Substitutions in an antibody Fv modelled against a bacterial SCP2 domain-containing protein

The target was a bacterial SCP2 domain-containing protein, with the sequence: MVYFKSSEELQKVLGGFFQLLGQHPQLGPKFLHSKLVVRFNYREPELSITADCTGSNVIITFNDTTKKPEVEMDMKADVAHEFWIGKINLLVALGRRQMIARGHIPKILKLLPILKPAHELYRQYIESFSL

The starting Fv, numbered sequentially along each chain, was: VH: QVQLQESGPGLVKPSETLSLTCTVSGYSDPRFVVDNWIRQPFGKGLEWMGYINFIGRTRFNPSLKNRVTISRDTSKNQFSLKLSSVTAADTAVYYCARKYFDLNKMYWGQGTTVTVSS VL: DIQMTQSPSSLSASVGDRVTITCRASQDIYEELNWYQQKPGKAPKLLIYYDDDLTSGVPSRFSGSGSGTDYTFTISSLQPEDIATYFCQQTFSSARTFGGGTKLEIK

Here is the predicted structure of the unmutated complex.
Amino acid sequence: MVYFKSSEELQKVLGGFFQLLGQHPQLGPKFLHSKLVVRFNYREPELSITADCTGSNVIITFNDTTKKPEVEMDMKADVAHEFWIGKINLLVALGRRQMIARGHIPKILKLLPILKPAHELYRQYIESFSL
Amino acid sequence: QVQLQESGPGLVKPSETLSLTCTVSGYSDPRFVVDNWIRQPFGKGLEWMGYINFIGRTRFNPSLKNRVTISRDTSKNQFSLKLSSVTAADTAVYYCARKYFDLNKMYWGQGTTVTVSS
Amino acid sequence: DIQMTQSPSSLSASVGDRVTITCRASQDIYEELNWYQQKPGKAPKLLIYYDDDLTSGVPSRFSGSGSGTDYTFTISSLQPEDIATYFCQQTFSSARTFGGGTKLEIK
């Protein structure tokens, strides 16, 4: 099933959600504590999202080639959607190569417990879209 | 500390509309909340009735056949339930509950008994 | 809708016993499951969320586990104050379905 019809729709939905997470009163500070720069490279459709947690606020940029990420994640956009819904376990997806991770992988894995409330938040958030 | 309190009539006649309001006090950042109504007939299990979420979308238990309306008044930090065309089967304790995603907690009211009787 | 089948419906055990309650979902709920304790005349209290995370202040004798469709709630050593009815609730779908409950009594 194809959830996103264009890179613009993908950016609106997932990019908007990453911005919402960055502004979250409890999750935002936990991401900032990580001091990570993470890049997500999506395909079908194509889009790159960079989350920069090194400053005083989480900064989300799109198709940004100017930052040096500590972790990069490659996946189909539909895999990203199903992960945020809560249907895909990250470790299983990495083992099945639905997701490819490069760089400081243990640092991103330490964020998994912090992301638990994000799955329900995402399911509520996407009720505003026709996916 | 967050507190929820249900208010409304304890007795409703058959075929009329049951109307309840939940007032929330304490920690009141409403940006990431889901407001729920749950009921429990005497001696029976819990039945989720519906919610209004942080973007204002409502969802209802299909078994209630679209008799349920849930609304929110953010200026008063309140949310409300209406249940139309009630029968004796709608006699229950009614609870309001709010989930704060930023606190990862769910708070319940004490419950209010509503009896549907002539 | 996702149906939650909770068993047993009632249970009698002695202080110090290990107590096990199960919930089965009609489809995968991806560990999006809560456990509640309800004492007579009071609102339910959330004990466990996301299958195995304890709410702050909940004693460590309470635990949850499971995956897919099968979930288990355990009291490792039953205490007198644990007399209550226990409910599971799935939170994966919007319908937020509850299990039928388990009334726990002390012998």

All structures were predicted, and the effect of each substitution was computed from them rather than measured.

Design 1 combined VH R57E with VL Y30W. VH R57 had lain against target E127 and hydrogen-bonded to its backbone, while VL Y30 had covered target G86 and K87. Predicted affinity fell, and the starting Fv remained the baseline. The glutamate contacted target E127 and S128 without that hydrogen bond, and the tryptophan reached only K87. Placing one carboxylate beside another was a plausible cost, as was the loss of contact with G86.

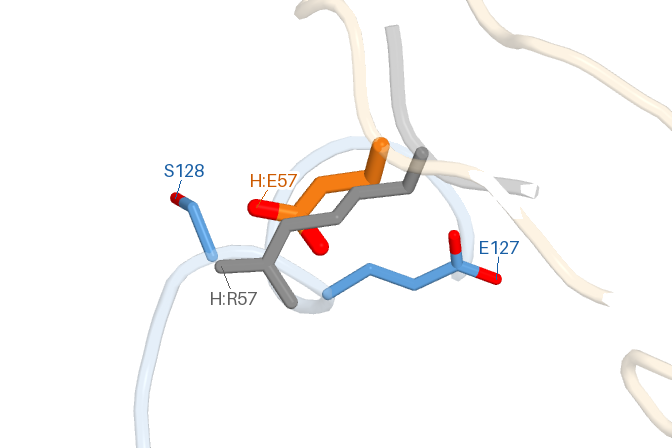
VH R57E beside target E127 and S128, with the old side chain in gray, the new one in orange and target residues in blue. Only one of the repeated predictions is pictured each time, with dashes for its possible hydrogen bonds; the discussion ignores those that don't recur across predictions.

Design 2 carried VL D53N/F92P. VL D53 had formed a salt bridge with target K116, and VL F92 had rested against target I85, K87 and R123, its backbone hydrogen-bonding to R123. The calculation strongly disfavored the pair. The neutral asparagine made no stable contact and the proline only grazed R123, while VL R96 lost its salt bridge to target E120. Removing both a charge pair and a broad aromatic surface probably accounted for the decline.

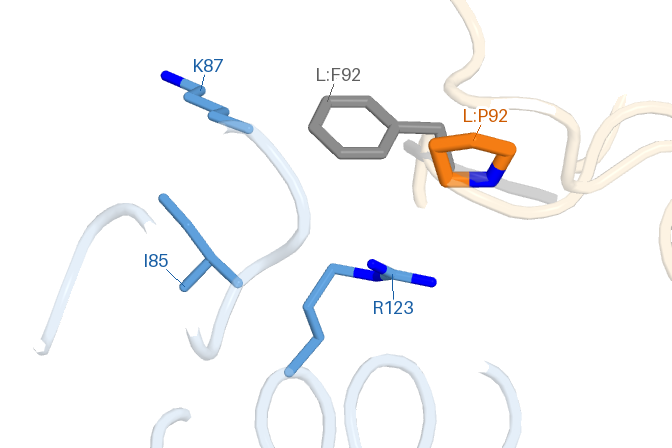
VL F92P with target I85, K87 and R123.

In design 3, VH L103V altered a residue with no stable target contact, and VL Y30T replaced the ring over target G86 and K87. Predicted affinity dropped sharply. The valine reached target P117, but the threonine scarcely met G86, and VL F92 lost target I85 and K87. The tyrosine may therefore have supported neighboring contacts as well as its own.

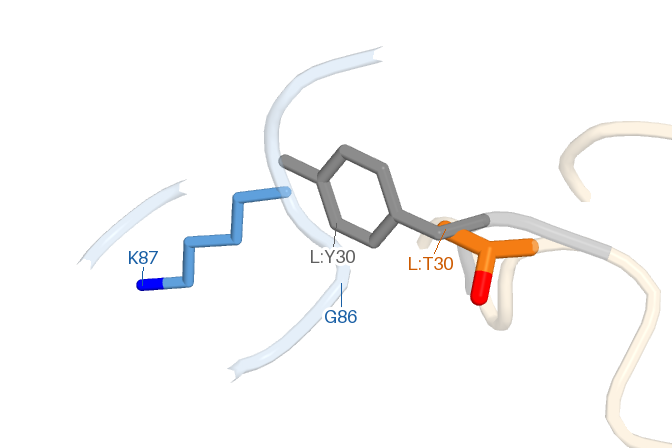
VL Y30T with target G86 and K87.

Design 4 tested VH F32S/F101Y. VH F32 had sat against target L20, H24, P25 and L121, and VH F101 against target E120, L121 and Q124. The calculation showed essentially no preference, and the baseline was kept. The serine touched only target Q26, whereas the tyrosine retained the old contacts, added H24 and hydrogen-bonded to Q124. These gains, with new contacts from VH D29 and R31 to target P25, may have offset the missing ring and the hydrogen bonds lost by VH N53.

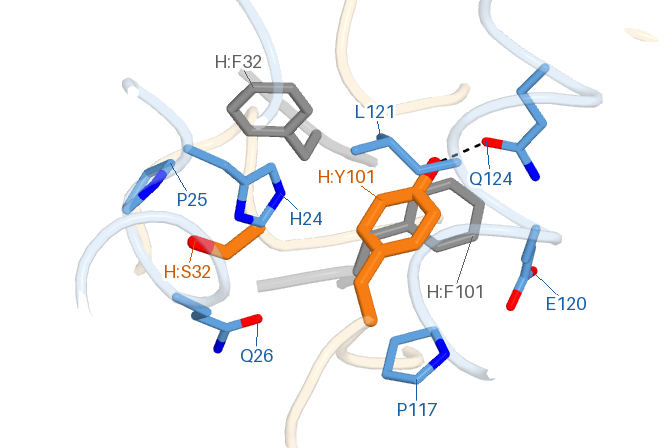
VH F101Y/F32S with target H24, P25, Q26, E120, L121 and Q124.

Design 5 paired VH V34S, at a contact with target Q124, with VL Y30P, at target G86 and K87. It was disfavored by the calculation. The serine hardly reached Q124, VH F54 also lost that residue, and the proline kept only G86. Both replacements probably left the surface less well filled.

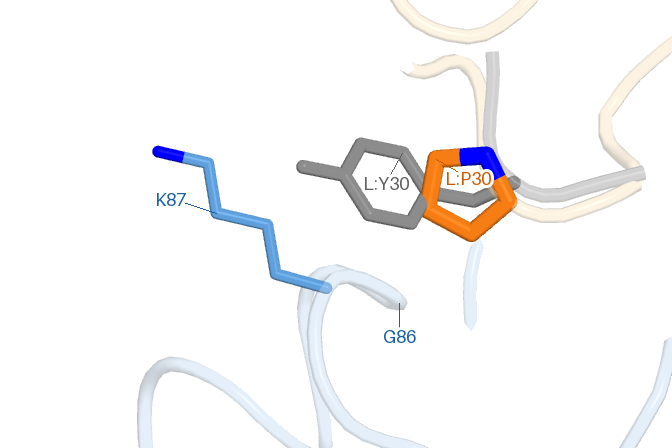
VL Y30P with target G86 and K87.

Design 6 introduced VH K105R and VL E32S. VH K105 had made no stable contact. VL E32 had formed a salt bridge with target R123, but also lay near the like charge of target E120. Predicted affinity rose, and this design became the baseline. The serine hydrogen-bonded to R123, and the arginine lightly brushed target Q26. Relief of repulsion from E120, with a polar link to R123 preserved, was a likely explanation, although neither substitution was tested alone.

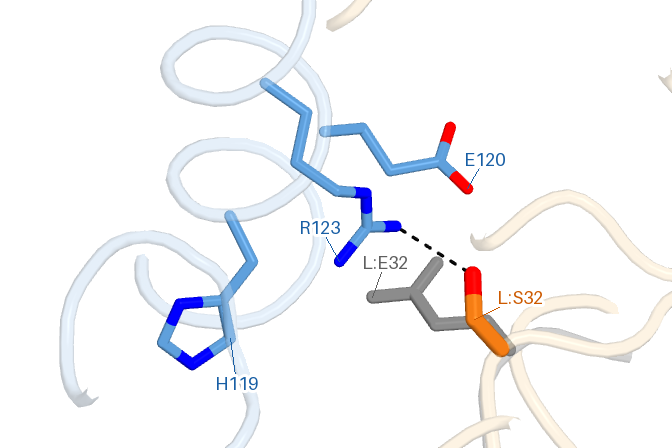
VL E32S with target H119, E120 and R123.

Design 7 added VH R59I/F101L. In the new baseline, VH R59 only grazed target E127, and VH F101 contacted target E120, L121 and Q124. The calculation favored the pair, and both substitutions were carried forward. The isoleucine settled against E127, while the leucine kept only Q124. VH L103 gained contact with E120 and VH N53 a hydrogen bond to the Q124 backbone, although VH K99 lost its salt bridge to E120. The more compact side chains may have let the surrounding loops fit better.

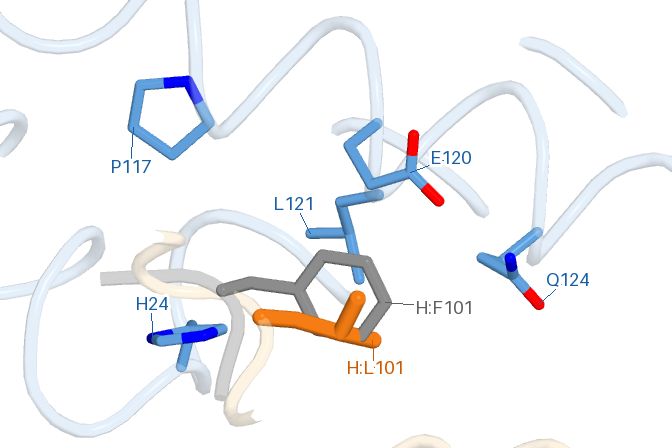
VH F101L with target E120, L121 and Q124.

Design 8 combined VH L103T with VL Y50I. VH L103 now lay against target P117 and E120. VL Y50 contacted target K116 and H119, with hydrogen bonds to the K116 backbone and to R123. A large fall in predicted affinity followed. The threonine met target Q26 instead, displacing neither need for cover at P117 nor at E120, and the isoleucine retained only the K116 interactions. The loss of the tyrosine's reach and hydroxyl probably contributed, as may the hydrogen bond to Q26 that VH R105 gave up.

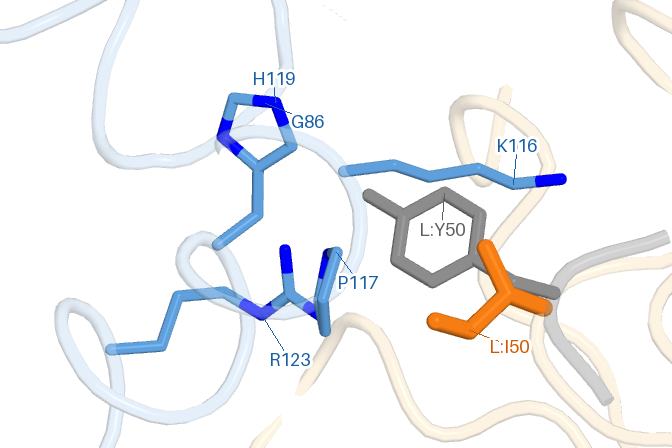
VL Y50I with target K116, H119 and R123.

Design 9 carried VH F32Y, at the ring against target L20, H24, P25 and L121, and VL D52N, at a salt bridge to target K116. Predicted affinity was about unchanged, and design 7 remained the baseline. The tyrosine preserved the ring's contacts and added a hydrogen bond to the L20 backbone, while the asparagine hydrogen-bonded to K116. Either both changes were tolerated or their effects cancelled.

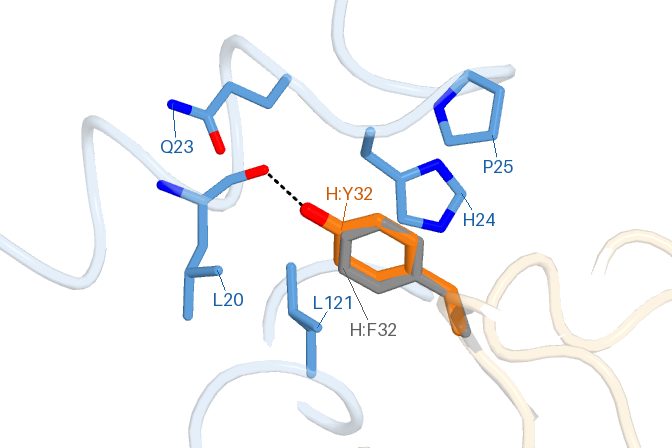
VH F32Y with target L20, H24, P25 and L121.

In design 10, VH I59Y changed a contact with target E127, and VL Y30V changed the cover over target G86 and K87. The combination was heavily disfavored by the calculation. Both new residues kept the same partners, so their direct contacts did not explain the result. Elsewhere, the hydrogen bonds from VH R105 to target Q26 and from VL Y50 to the target K116 backbone disappeared, suggesting a wider shift in fit.

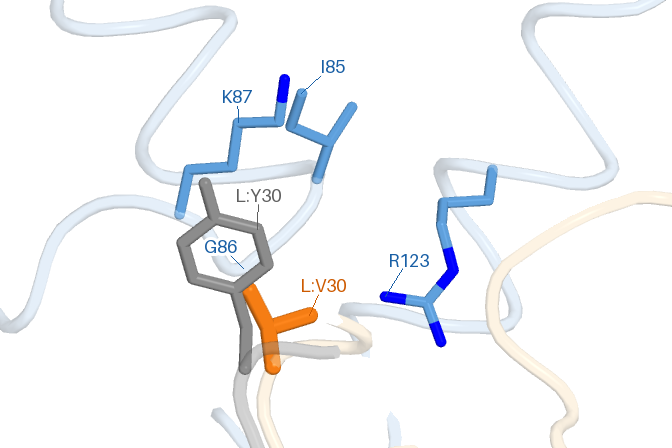
VL Y30V with target I85, G86, K87 and R123.

Design 11 tested VH R105M with VL S94I, whose original residues hydrogen-bonded to target Q26 and E127, respectively. Predicted affinity fell steeply. Neither nonpolar replacement made a stable contact, and VH D102 and L103 also lost their hold on target Q26, P117 and E120. The polar side chains had probably helped to anchor their loops.

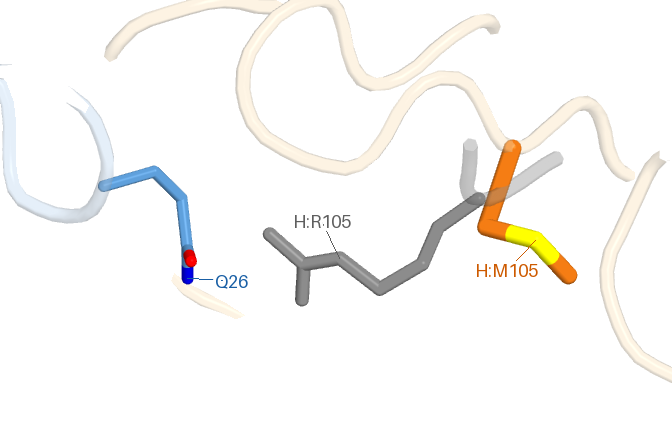
VH R105M with target Q26.

Design 12 introduced VH N53I/L101Y. VH N53 had hydrogen-bonded to target E127 and to both the side chain and backbone of Q124, which VH L101 also touched. The calculation disfavored this design. The tyrosine spread across target H24, L27, E120, L121 and Q124 and hydrogen-bonded to Q26 and Q124. The isoleucine merely rested against Q124, and VH Y51 lost its hydrogen bond there. Since tyrosine at VH 101 had been accommodated in design 4, loss of the asparagine was the likelier cause, though some of its hydrogen bonds had been absent in that design too.

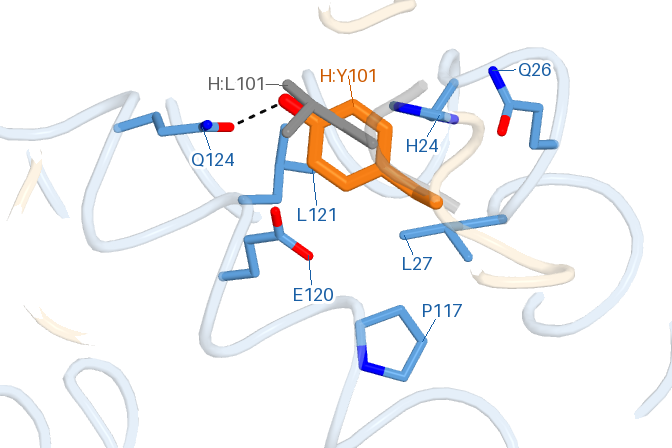
VH L101Y with target H24, Q26, L27, E120, L121 and Q124.

Design 13 carried VL Y30V/T91A. VL Y30 had covered target G86 and K87, whereas VL T91 only skimmed target E120 and R123. Predicted affinity declined. The alanine remained similarly marginal, and the valine kept only K87. This again suggested a preference for tyrosine at VL 30, although a structural role for the threonine could not be excluded.

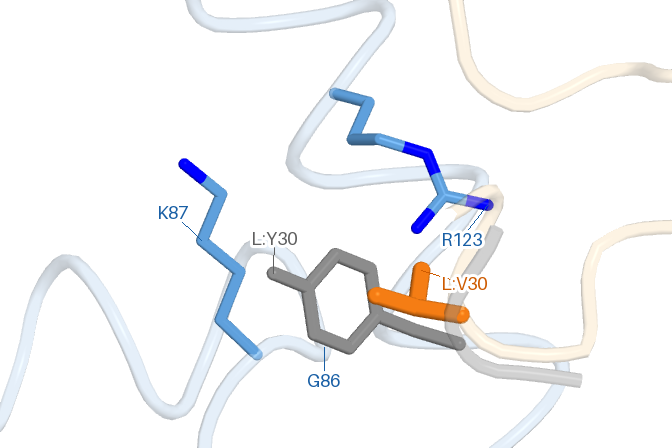
VL Y30V with target G86, K87 and R123.

Design 14 paired VH N53K, at the hydrogen bonds to target Q124 and E127, with VL D53N, at a salt bridge to target K116. The calculation disfavored it by a wide margin. The lysine formed a salt bridge with E127 but lost the asparagine's hydrogen bonds to Q124, and VH Y51 no longer hydrogen-bonded to E127. VL N53 made only slight contact with K116. The new charge pair apparently could not compensate for the disruption at both sites.

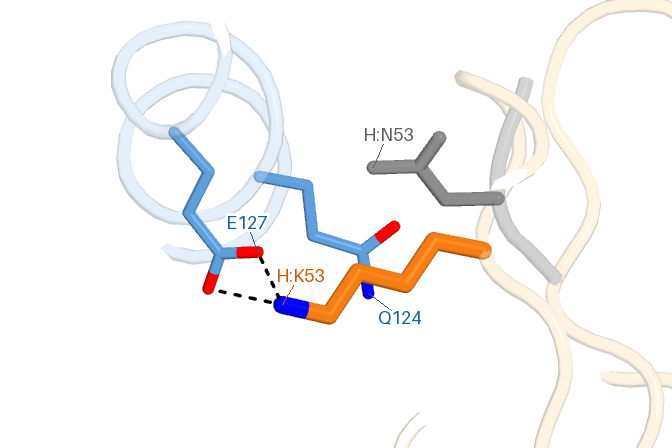
VH N53K with target Q124 and E127.

Design 15 tested VH Y51T/L101V. VH Y51 had lain against and hydrogen-bonded to target Q124 and E127, and VH L101 had contacted Q124. Predicted affinity was much lower. The threonine made no stable contact, the valine met E120 instead, and VH N53 lost its hydrogen bonds to Q124. Shortening both side chains probably undid the network around that glutamine.

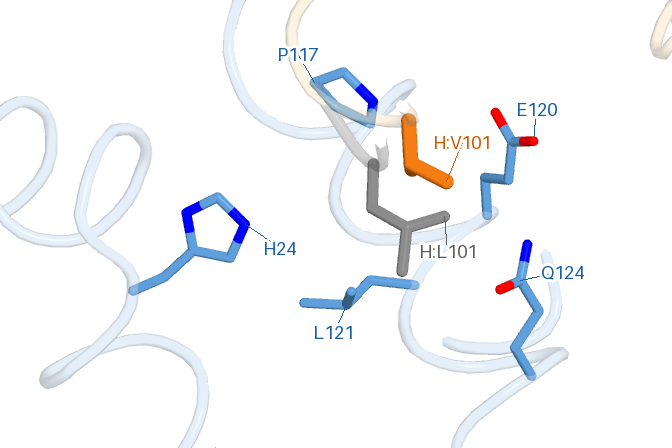
VH L101V with target E120, L121 and Q124.

The best design overall was design 7, which carried VH R59I/F101L/K105R and VL E32S. It was strongly favored over the starting Fv by the calculation, and its interface was predicted with confidence. Its sequence was: VH: QVQLQESGPGLVKPSETLSLTCTVSGYSDPRFVVDNWIRQPFGKGLEWMGYINFIGRTIFNPSLKNRVTISRDTSKNQFSLKLSSVTAADTAVYYCARKYLDLNRMYWGQGTTVTVSS VL: DIQMTQSPSSLSASVGDRVTITCRASQDIYESLNWYQQKPGKAPKLLIYYDDDLTSGVPSRFSGSGSGTDYTFTISSLQPEDIATYFCQQTFSSARTFGGGTKLEIK

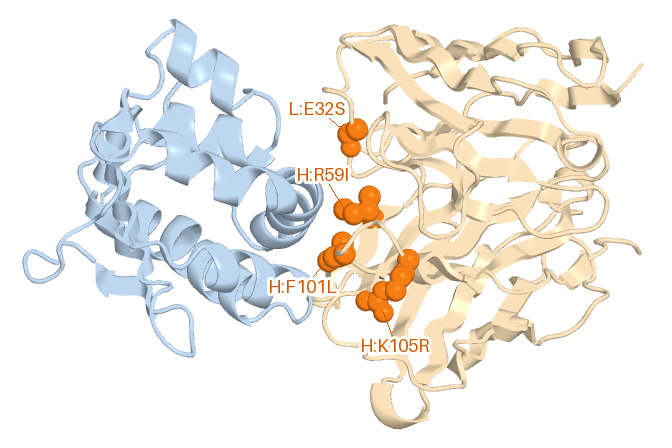
The final complex, with the target in pale blue, the Fv in pale orange and the side chains that differ from the start as orange spheres.

The predictions favored a binder that met target Q124 and E127 with hydrogen-bonding side chains, namely VH Y51, VH N53 and VL S94, supported by aliphatic residues at VH 34, 59 and 101. The nonpolar patch around target L20 and L121 was covered by VH F32 and F54, although VH 32 accepted tyrosine or serine in the combinations tested. The preferred designs also kept VH L103 at target P117 and E120, and VH R105 at target Q26. On the light chain, they retained aromatic rings at VL 30 and 92 around target K87, tyrosine at VL 50, aspartate at VL 53 for target K116, and a small neutral hydrogen-bonding residue at VL 32 for target R123.

The predictions argued against acidic residues close to target E120 or E127, against replacing VL Y30, and against trading hydrogen-bonding side chains for nonpolar ones. Additional contacts alone did not ensure a higher predicted affinity. Because substitutions were always made in pairs, these preferences for individual positions remained inferences.